# Reading an antibody interface on an SseB-domain protein

The target is an SseB protein N-terminal domain-containing protein from Pseudonocardiales, possibly just one domain of it.

Target sequence: MEDRPVIPPMVYLACDSVDGDDFIVHVRATKDDERAVFVYSAYDRLLNCCGPHQRWVVLPTRNLERVAEHVHFDMILIDIEMPEELRRKAA

Starting antibody Fv: VH: QVQLVQSGAEVKKPGSSVKVSCRASGGILSNFYISWVRQAPGQGLEWMGGINTVSGTAHYAQKFQGRVTITADASTSTAYMELSSLRSEDTAVYYCARVLRLKLAGSPHPLSLLVYWGQGTLVTVSS VL: AIRMTQSPSSVSASVGDRVTITCRASQSDGILLAWYQQKPGKAPKLLIYSNTTLLSGVPSRFSGSGSGTDFTLTISSLQPEDFATYYCQQSENYPVTFGPGTKVDIK

In silico complex, binder last:
Amino acid sequence: MEDRPVIPPMVYLACDSVDGDDFIVHVRATKDDERAVFVYSAYDRLLNCCGPHQRWVVLPTRNLERVAEHVHFDMILIDIEMPEELRRKAA
Amino acid sequence: QVQLVQSGAEVKKPGSSVKVSCRASGGILSNFYISWVRQAPGQGLEWMGGINTVSGTAHYAQKFQGRVTITADASTSTAYMELSSLRSEDTAVYYCARVLRLKLAGSPHPLSLLVYWGQGTLVTVSS
Amino acid sequence: AIRMTQSPSSVSASVGDRVTITCRASQSDGILLAWYQQKPGKAPKLLIYSNTTLLSGVPSRFSGSGSGTDFTLTISSLQPEDFATYYCQQSENYPVTFGPGTKVDIK
Repeated sequence: MEDRPVIPPMVYLACDSVDGDDFIVHVRATKDDERAVFVYSAYDRLLNCCGPHQRWVVLPTRNLERVAEHVHFDMILIDIEMPEELRRKAA
Repeated sequence: QVQLVQSGAEVKKPGSSVKVSCRASGGILSNFYISWVRQAPGQGLEWMGGINTVSGTAHYAQKFQGRVTITADASTSTAYMELSSLRSEDTAVYYCARVLRLKLAGSPHPLSLLVYWGQGTLVTVSS
Repeated sequence: AIRMTQSPSSVSASVGDRVTITCRASQSDGILLAWYQQKPGKAPKLLIYSNTTLLSGVPSRFSGSGSGTDFTLTISSLQPEDFATYYCQQSENYPVTFGPGTKVDIK
């Protein structure tokens, strides 16, 4: 493996909704009943993994643990493909 | 704000057992993995084990296998660590910590980060 | 289990000095490291995860680097509040293992 993934200073957080400064983070139960959120290191990575209709917000990577203070989850998935059945469709 | 509040200090005799509690309060931390870490006076951090409170699956460091039991009660958001057959070298501060896991594409395993820590519980084992 | 070592075991330094702490893992292949700061009488505090990512509120004078088996925590300009013991941690495999710690004393 040439490089391990390096987490950039800003990440794209997958959301169920975004309305101005208000957003609802997309949270998924894993097969081991852990609750996970999806983040992406670049916009093209988000497009490839989630498709063109995924909503998102940008936040500093150093703040990922602060999201956990407000949203119930215990795992962060970085650059992981969104399962097709969960992908957002056109309105 | 997230808080982990542990039970108070204990003085124990060799050969007895101690059970330390760790209650999550504030925020949303009915969360699902708690680690236990101890620190003897003047020594480093030593991971003892942890529990996934949803599945009830516990993992133990080999050094403590057979002497430690880690359990959780989700209805009270409390984890417990019981250490039996106490010896003087078990004198330490015992910490609980909430685990946040980080899974990267290309990594074989998630990272386990100990983000929120309890205040610690001093257990003194003396004859 | 992955064995972690740290060096130096302790260092005395003056305010304003650059302090470098190294951590070495017994195995490599995909280890990502966390760094913790512990002040006397307090629980440890997570500073850095994934080798280089600072938590919010951690001063920018702290930085992490390294890959494979060799990792470094650097304090670019030591401040009085940085008196503490620093631990590295690997967590990709159970059991979770910590380095033995590096004590930083301010002269």

Numbering runs sequentially along each chain. H: and L: mark the antibody's heavy and light chains, and unprefixed residues belong to the target. All structures and outcomes here are computed, and none has been checked by experiment.

In the starting design, CDR-H3 runs along the target's edge, with H:R101, H:K103 and H:A105 making backbone hydrogen bonds to D74, I76 and I78. CDR-H1 meets H72, while CDR-L2 lies against the helix spanning T61 to R66. Each mutant is built from and compared with the current lead, the best design so far.

## CDR-H3 and CDR-H1

What does H:S107→N do in CDR-H3? The mutant is less likely to bind, by the model. Serine hydrogen-bonds to R4, but with asparagine no reliable pose emerges, so the cause cannot be traced.

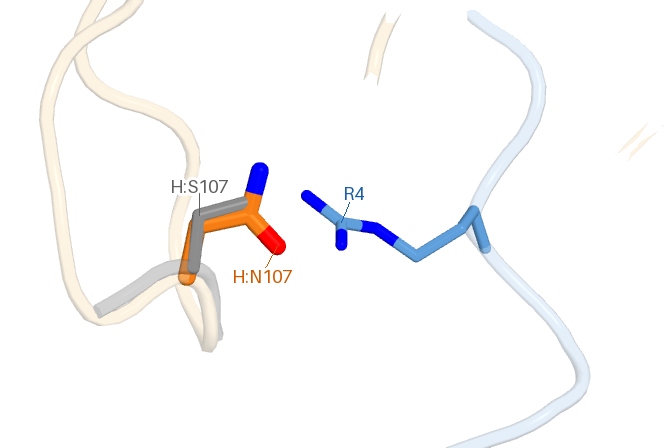
H:S107→N beside R4, with the old side chain gray, the new one orange and target residues blue. Only one of the repeated predictions is pictured each time, with dashes for its possible hydrogen bonds; some don't hold up in repeat predictions, and the text doesn't count them.

How does H:S30→N + H:F32→Y fare in CDR-H1? The model rates it less likely to bind. Originally H:F32 rests against H72 and H:S30 grazes it. The mutant's placement is too uncertain to show new contacts, and neither mutation can be singled out.

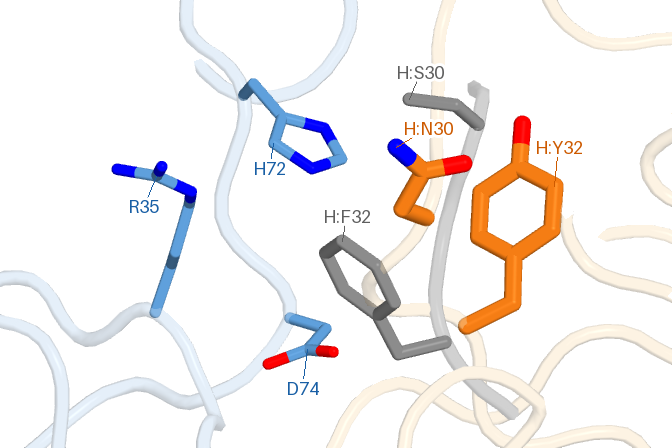
H:S30→N + H:F32→Y with R35, H72 and D74.

What about H:N31→R + H:P110→Y? Binding becomes more likely, by the model, and this mutant becomes the current lead. Where asparagine only brushed H72, arginine lies against it and hydrogen-bonds to the D33 backbone, despite the like charge of nearby R35. Tyrosine takes over proline's contact with M75. Arginine's reach may help, though the mutations are not tested separately.

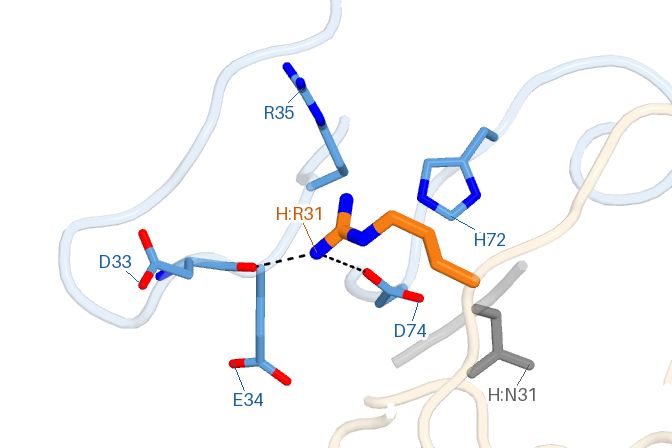
H:N31→R with D33, E34, R35, H72 and D74.

## CDR-L2 and the heavy-chain loops

What follows from H:Y110→D + L:L54→R + L:S56→R? The model finds this mutant less likely to bind, so the lead stands. Aspartate gives up most of the M75 contact. L:R54 puts positive charge near R62, and L:R56 puts it near R66, to which serine had hydrogen-bonded. L:L55 and L:V58 also lose backbone bonds to R62. Repulsion from this arginine-bearing helix is a plausible cause.

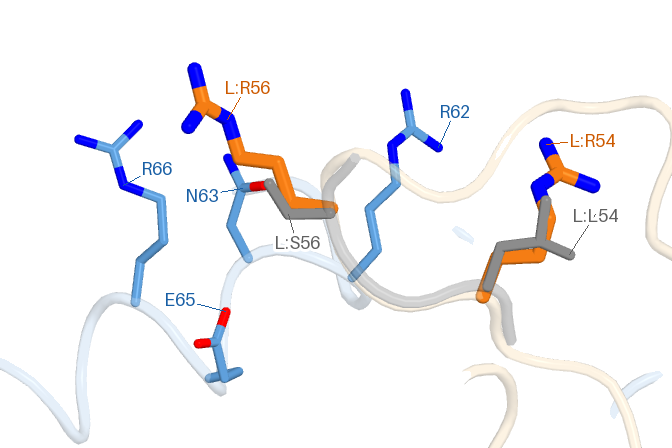
L:L54→R + L:S56→R with R62, N63, E65 and R66.

How does H:R31→L + H:L102→A + H:Y116→W compare? It is less likely to bind, by the model. Leucine keeps neither of arginine's contacts with D33 and H72, and alanine scarcely reaches I76, which H:L102 covered. Tryptophan leans on A68 and E69 but lacks tyrosine's hydrogen bond to E69. Any of these losses could contribute.

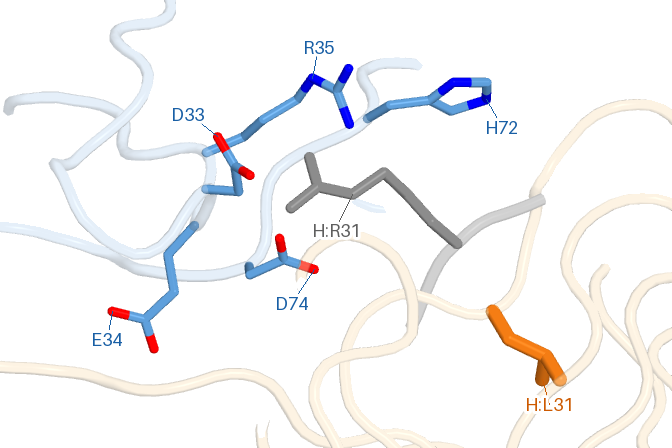
H:R31→L with D33, E34, R35, H72 and D74.

What comes of H:V54→T + H:S107→Y + L:L55→A? The model judges it more likely to bind, and all three mutations carry forward. H:S107 had no stable contact in the current lead, whereas tyrosine reaches the hydrophobic V6. L:A55 drops leucine's contact with E65 but keeps the backbone bond to R62, against which L:L54 now settles. Neither H:V54 nor H:T54 steadily touches the target. The added nonpolar contact may help, but the credit belongs to the set.

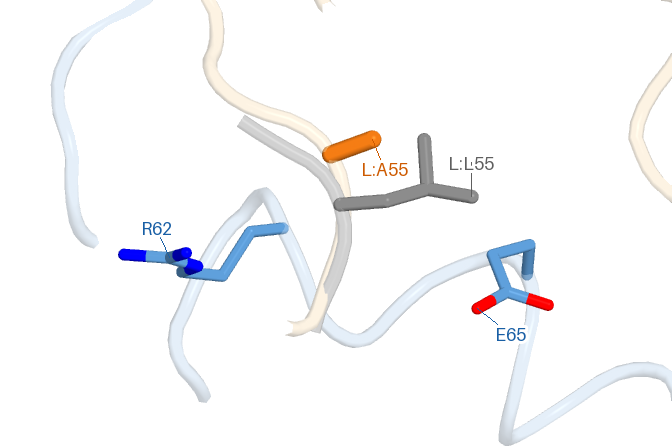
L:L55→A with R62 and E65.

## The heavy chain around D74

What happens with H:L100→K in CDR-H3? The mutant is far less likely to bind, by the model, and is dropped. Leucine nestles among E65, F73, D74 and I76. Lysine retains D74 and hydrogen-bonds to the F73 backbone, but loses the other packing. The hydrogen bonds from H:R98 to F73 and H:Y116 to E69 also vanish. Despite its acidic neighbors, this site appears to need a nonpolar filling, probably because partly burying a charge is costly.

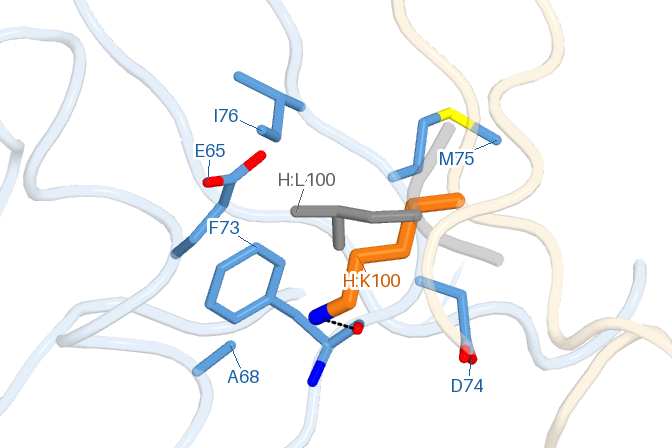
H:L100→K with E65, A68, F73, D74, M75 and I76.

Where does H:R31→N + H:Y107→S leave the design? With these starting residues restored, the model makes binding less likely. The shorter side chains lose the contacts with H72 and V6, respectively, and H:L100 slips off I76. At least one of the longer residues seems useful, so both stay.

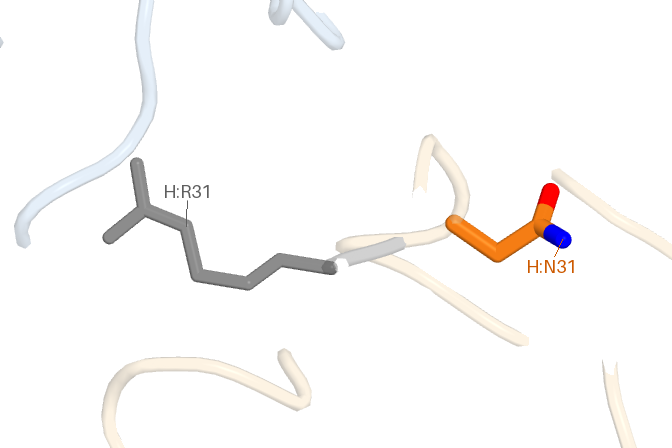
H:R31→N, with the old binder laid onto the new pose and no target residue close enough to draw.

What is the effect of H:Y33→I in CDR-H1? This mutant is more likely to bind, by the model, and takes over as the current lead. Tyrosine only skimmed D74, while isoleucine sits against both E34 and D74. H:L100 also trades its I76 contact for A68. A compact, branched side chain may fit the carbon portions of these acidic residues better than a ring does.

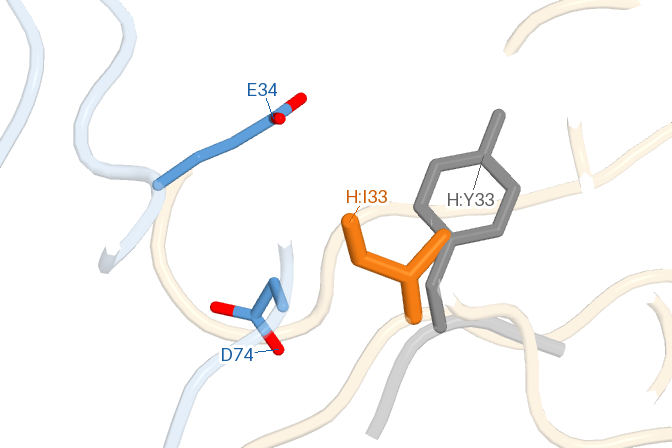
H:Y33→I with E34 and D74.

## The helix and the N-terminal segment

How does L:T53→I play out in CDR-L2? The model considers it less likely to bind, and threonine stays. Threonine touches T61 and R62, while isoleucine keeps T61 and swaps R62 for I7. H:L104 also gains I7, but L:S50 loses it, and both H:Y107 and L:N51 leave V6. The extra nonpolar bulk may unsettle the target's N-terminal segment.

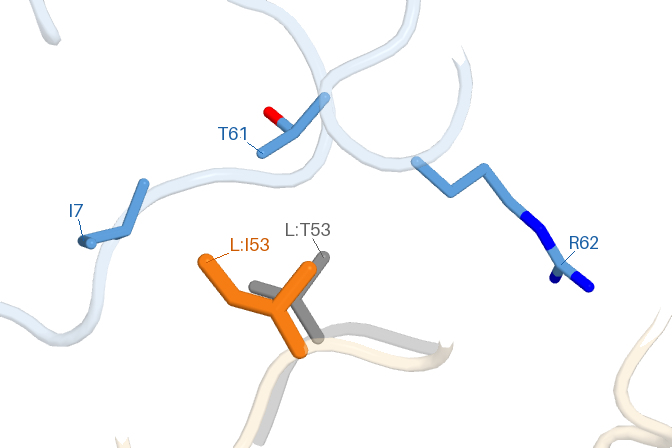
L:T53→I with I7, T61 and R62.

What does H:Y116→V change at the base of CDR-H3? By the model, the mutant is about as likely to bind as the current lead, which is retained. Valine makes no lasting target contact, so tyrosine's hydrogen bond to E69 appears dispensable.

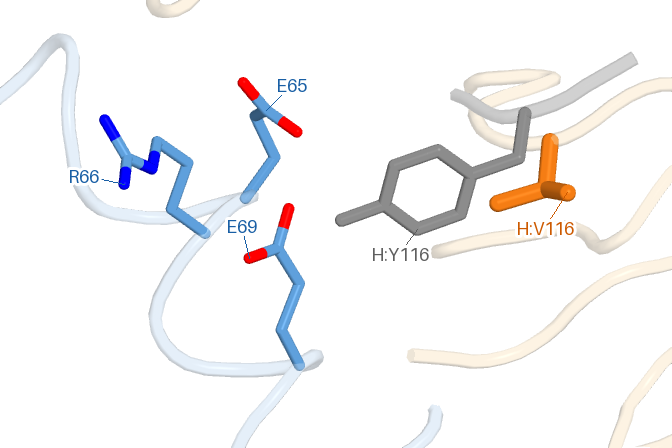
H:Y116→V with E65, R66 and E69.

And H:L102→I + H:L104→I + L:I31→F? The modelled likelihood of binding is essentially unchanged, as is the lead. Both isoleucines keep the leucines' contact with I78, H:I102 adding I76 and H:I104 adding P5 and I7. L:F31 makes a backbone bond to R4 where isoleucine had no stable contact. However, H:Y107 and L:N51 lose V6, so gains and losses may cancel.

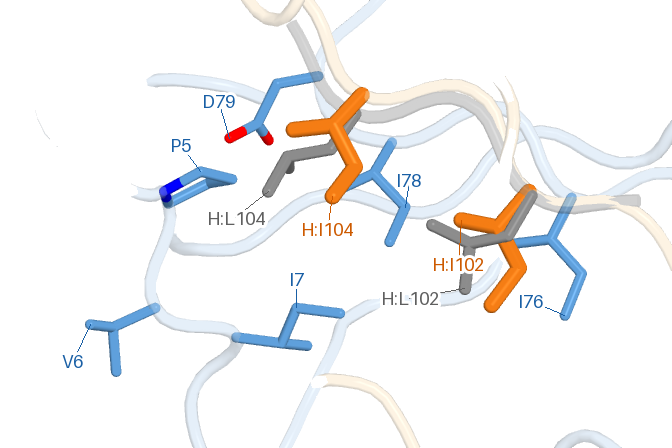
H:L102→I + H:L104→I with P5, V6, I7, I76, I78 and D79.

## The heavy-chain rim

How does H:S55→T in CDR-H2 compare? The model finds it about equally likely to bind, and it is not adopted. Both small polar residues only graze D32 and D33, so the added methyl group probably has little to act on.

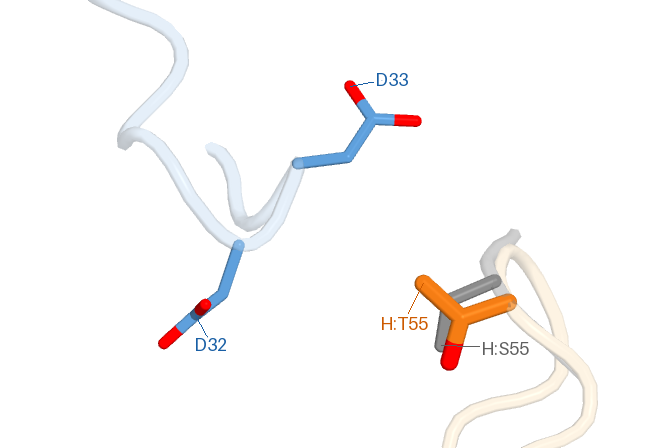
H:S55→T with D32 and D33.

What results from H:L29→Y + H:Y116→H? Binding is roughly as likely as before, by the model, and the lead stands. Leucine rested on H72, while tyrosine contacts V71 too and hydrogen-bonds to the backbone from H70 to H72. Histidine loses the E69 bond. Since valine lost that bond harmlessly, the new CDR-H1 contacts seem to add little.

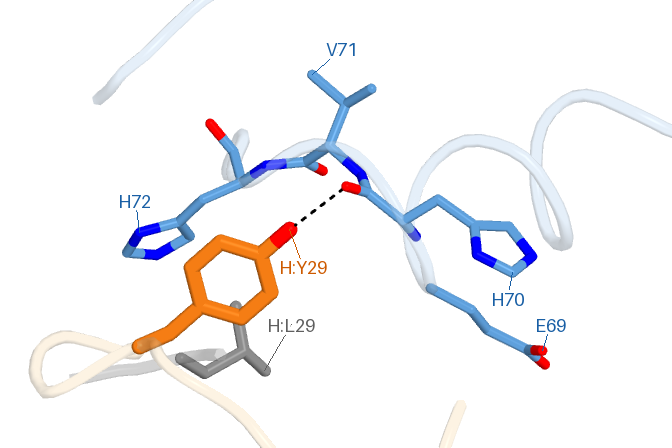
H:L29→Y with E69, H70, V71 and H72.

What does H:Y110→A do in CDR-H3? The model sees no real change in the likelihood of binding, and tyrosine is kept. Alanine abandons M75, so that contact looks optional. This hints that H:R31 mattered more when it arrived with H:Y110, although the background has since changed.

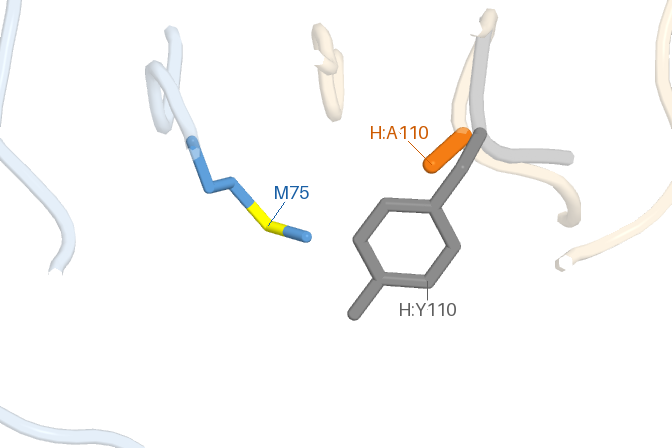
H:Y110→A beside M75.

## What this target wants

The best design carries H:N31→R + H:Y33→I + H:V54→T + H:S107→Y + H:P110→Y + L:L55→A. By the model, it is far more likely to bind than the starting design, and its predicted interface is confident.

Final sequence: VH: QVQLVQSGAEVKKPGSSVKVSCRASGGILSRFIISWVRQAPGQGLEWMGGINTTSGTAHYAQKFQGRVTITADASTSTAYMELSSLRSEDTAVYYCARVLRLKLAGYPHYLSLLVYWGQGTLVTVSS VL: AIRMTQSPSSVSASVGDRVTITCRASQSDGILLAWYQQKPGKAPKLLIYSNTTLASGVPSRFSGSGSGTDFTLTISSLQPEDFATYYCQQSENYPVTFGPGTKVDIK

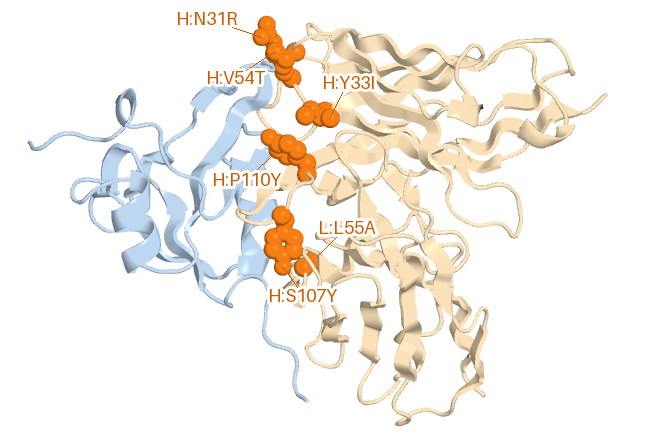
The whole final complex, with the target pale blue, the binder pale orange and side chains that differ from the start as orange spheres.

The predictions favor a CDR-H3 whose backbone pairs with D74, I76 and I78, supported by the H:R101 salt bridge to E34, though that residue was never varied. They favor nonpolar leucine at H:100, aliphatic side chains at H:102 and H:104 against I78, and compact isoleucine at H:33 against E34 and D74. With less certainty, since these changed only in combinations, they favor a long arginine at H:31 by H72 and tyrosine at H:107 by V6. Along the helix, they favor small polar residues at L:53 and L:56, with backbone bonds to R62 intact. H:55, H:110 and H:116 tolerate some substitution.

The predictions weigh most heavily against lysine at H:100. They also disfavor asparagine at H:107, isoleucine at L:53 and, tentatively, added positive charge facing R62 and R66.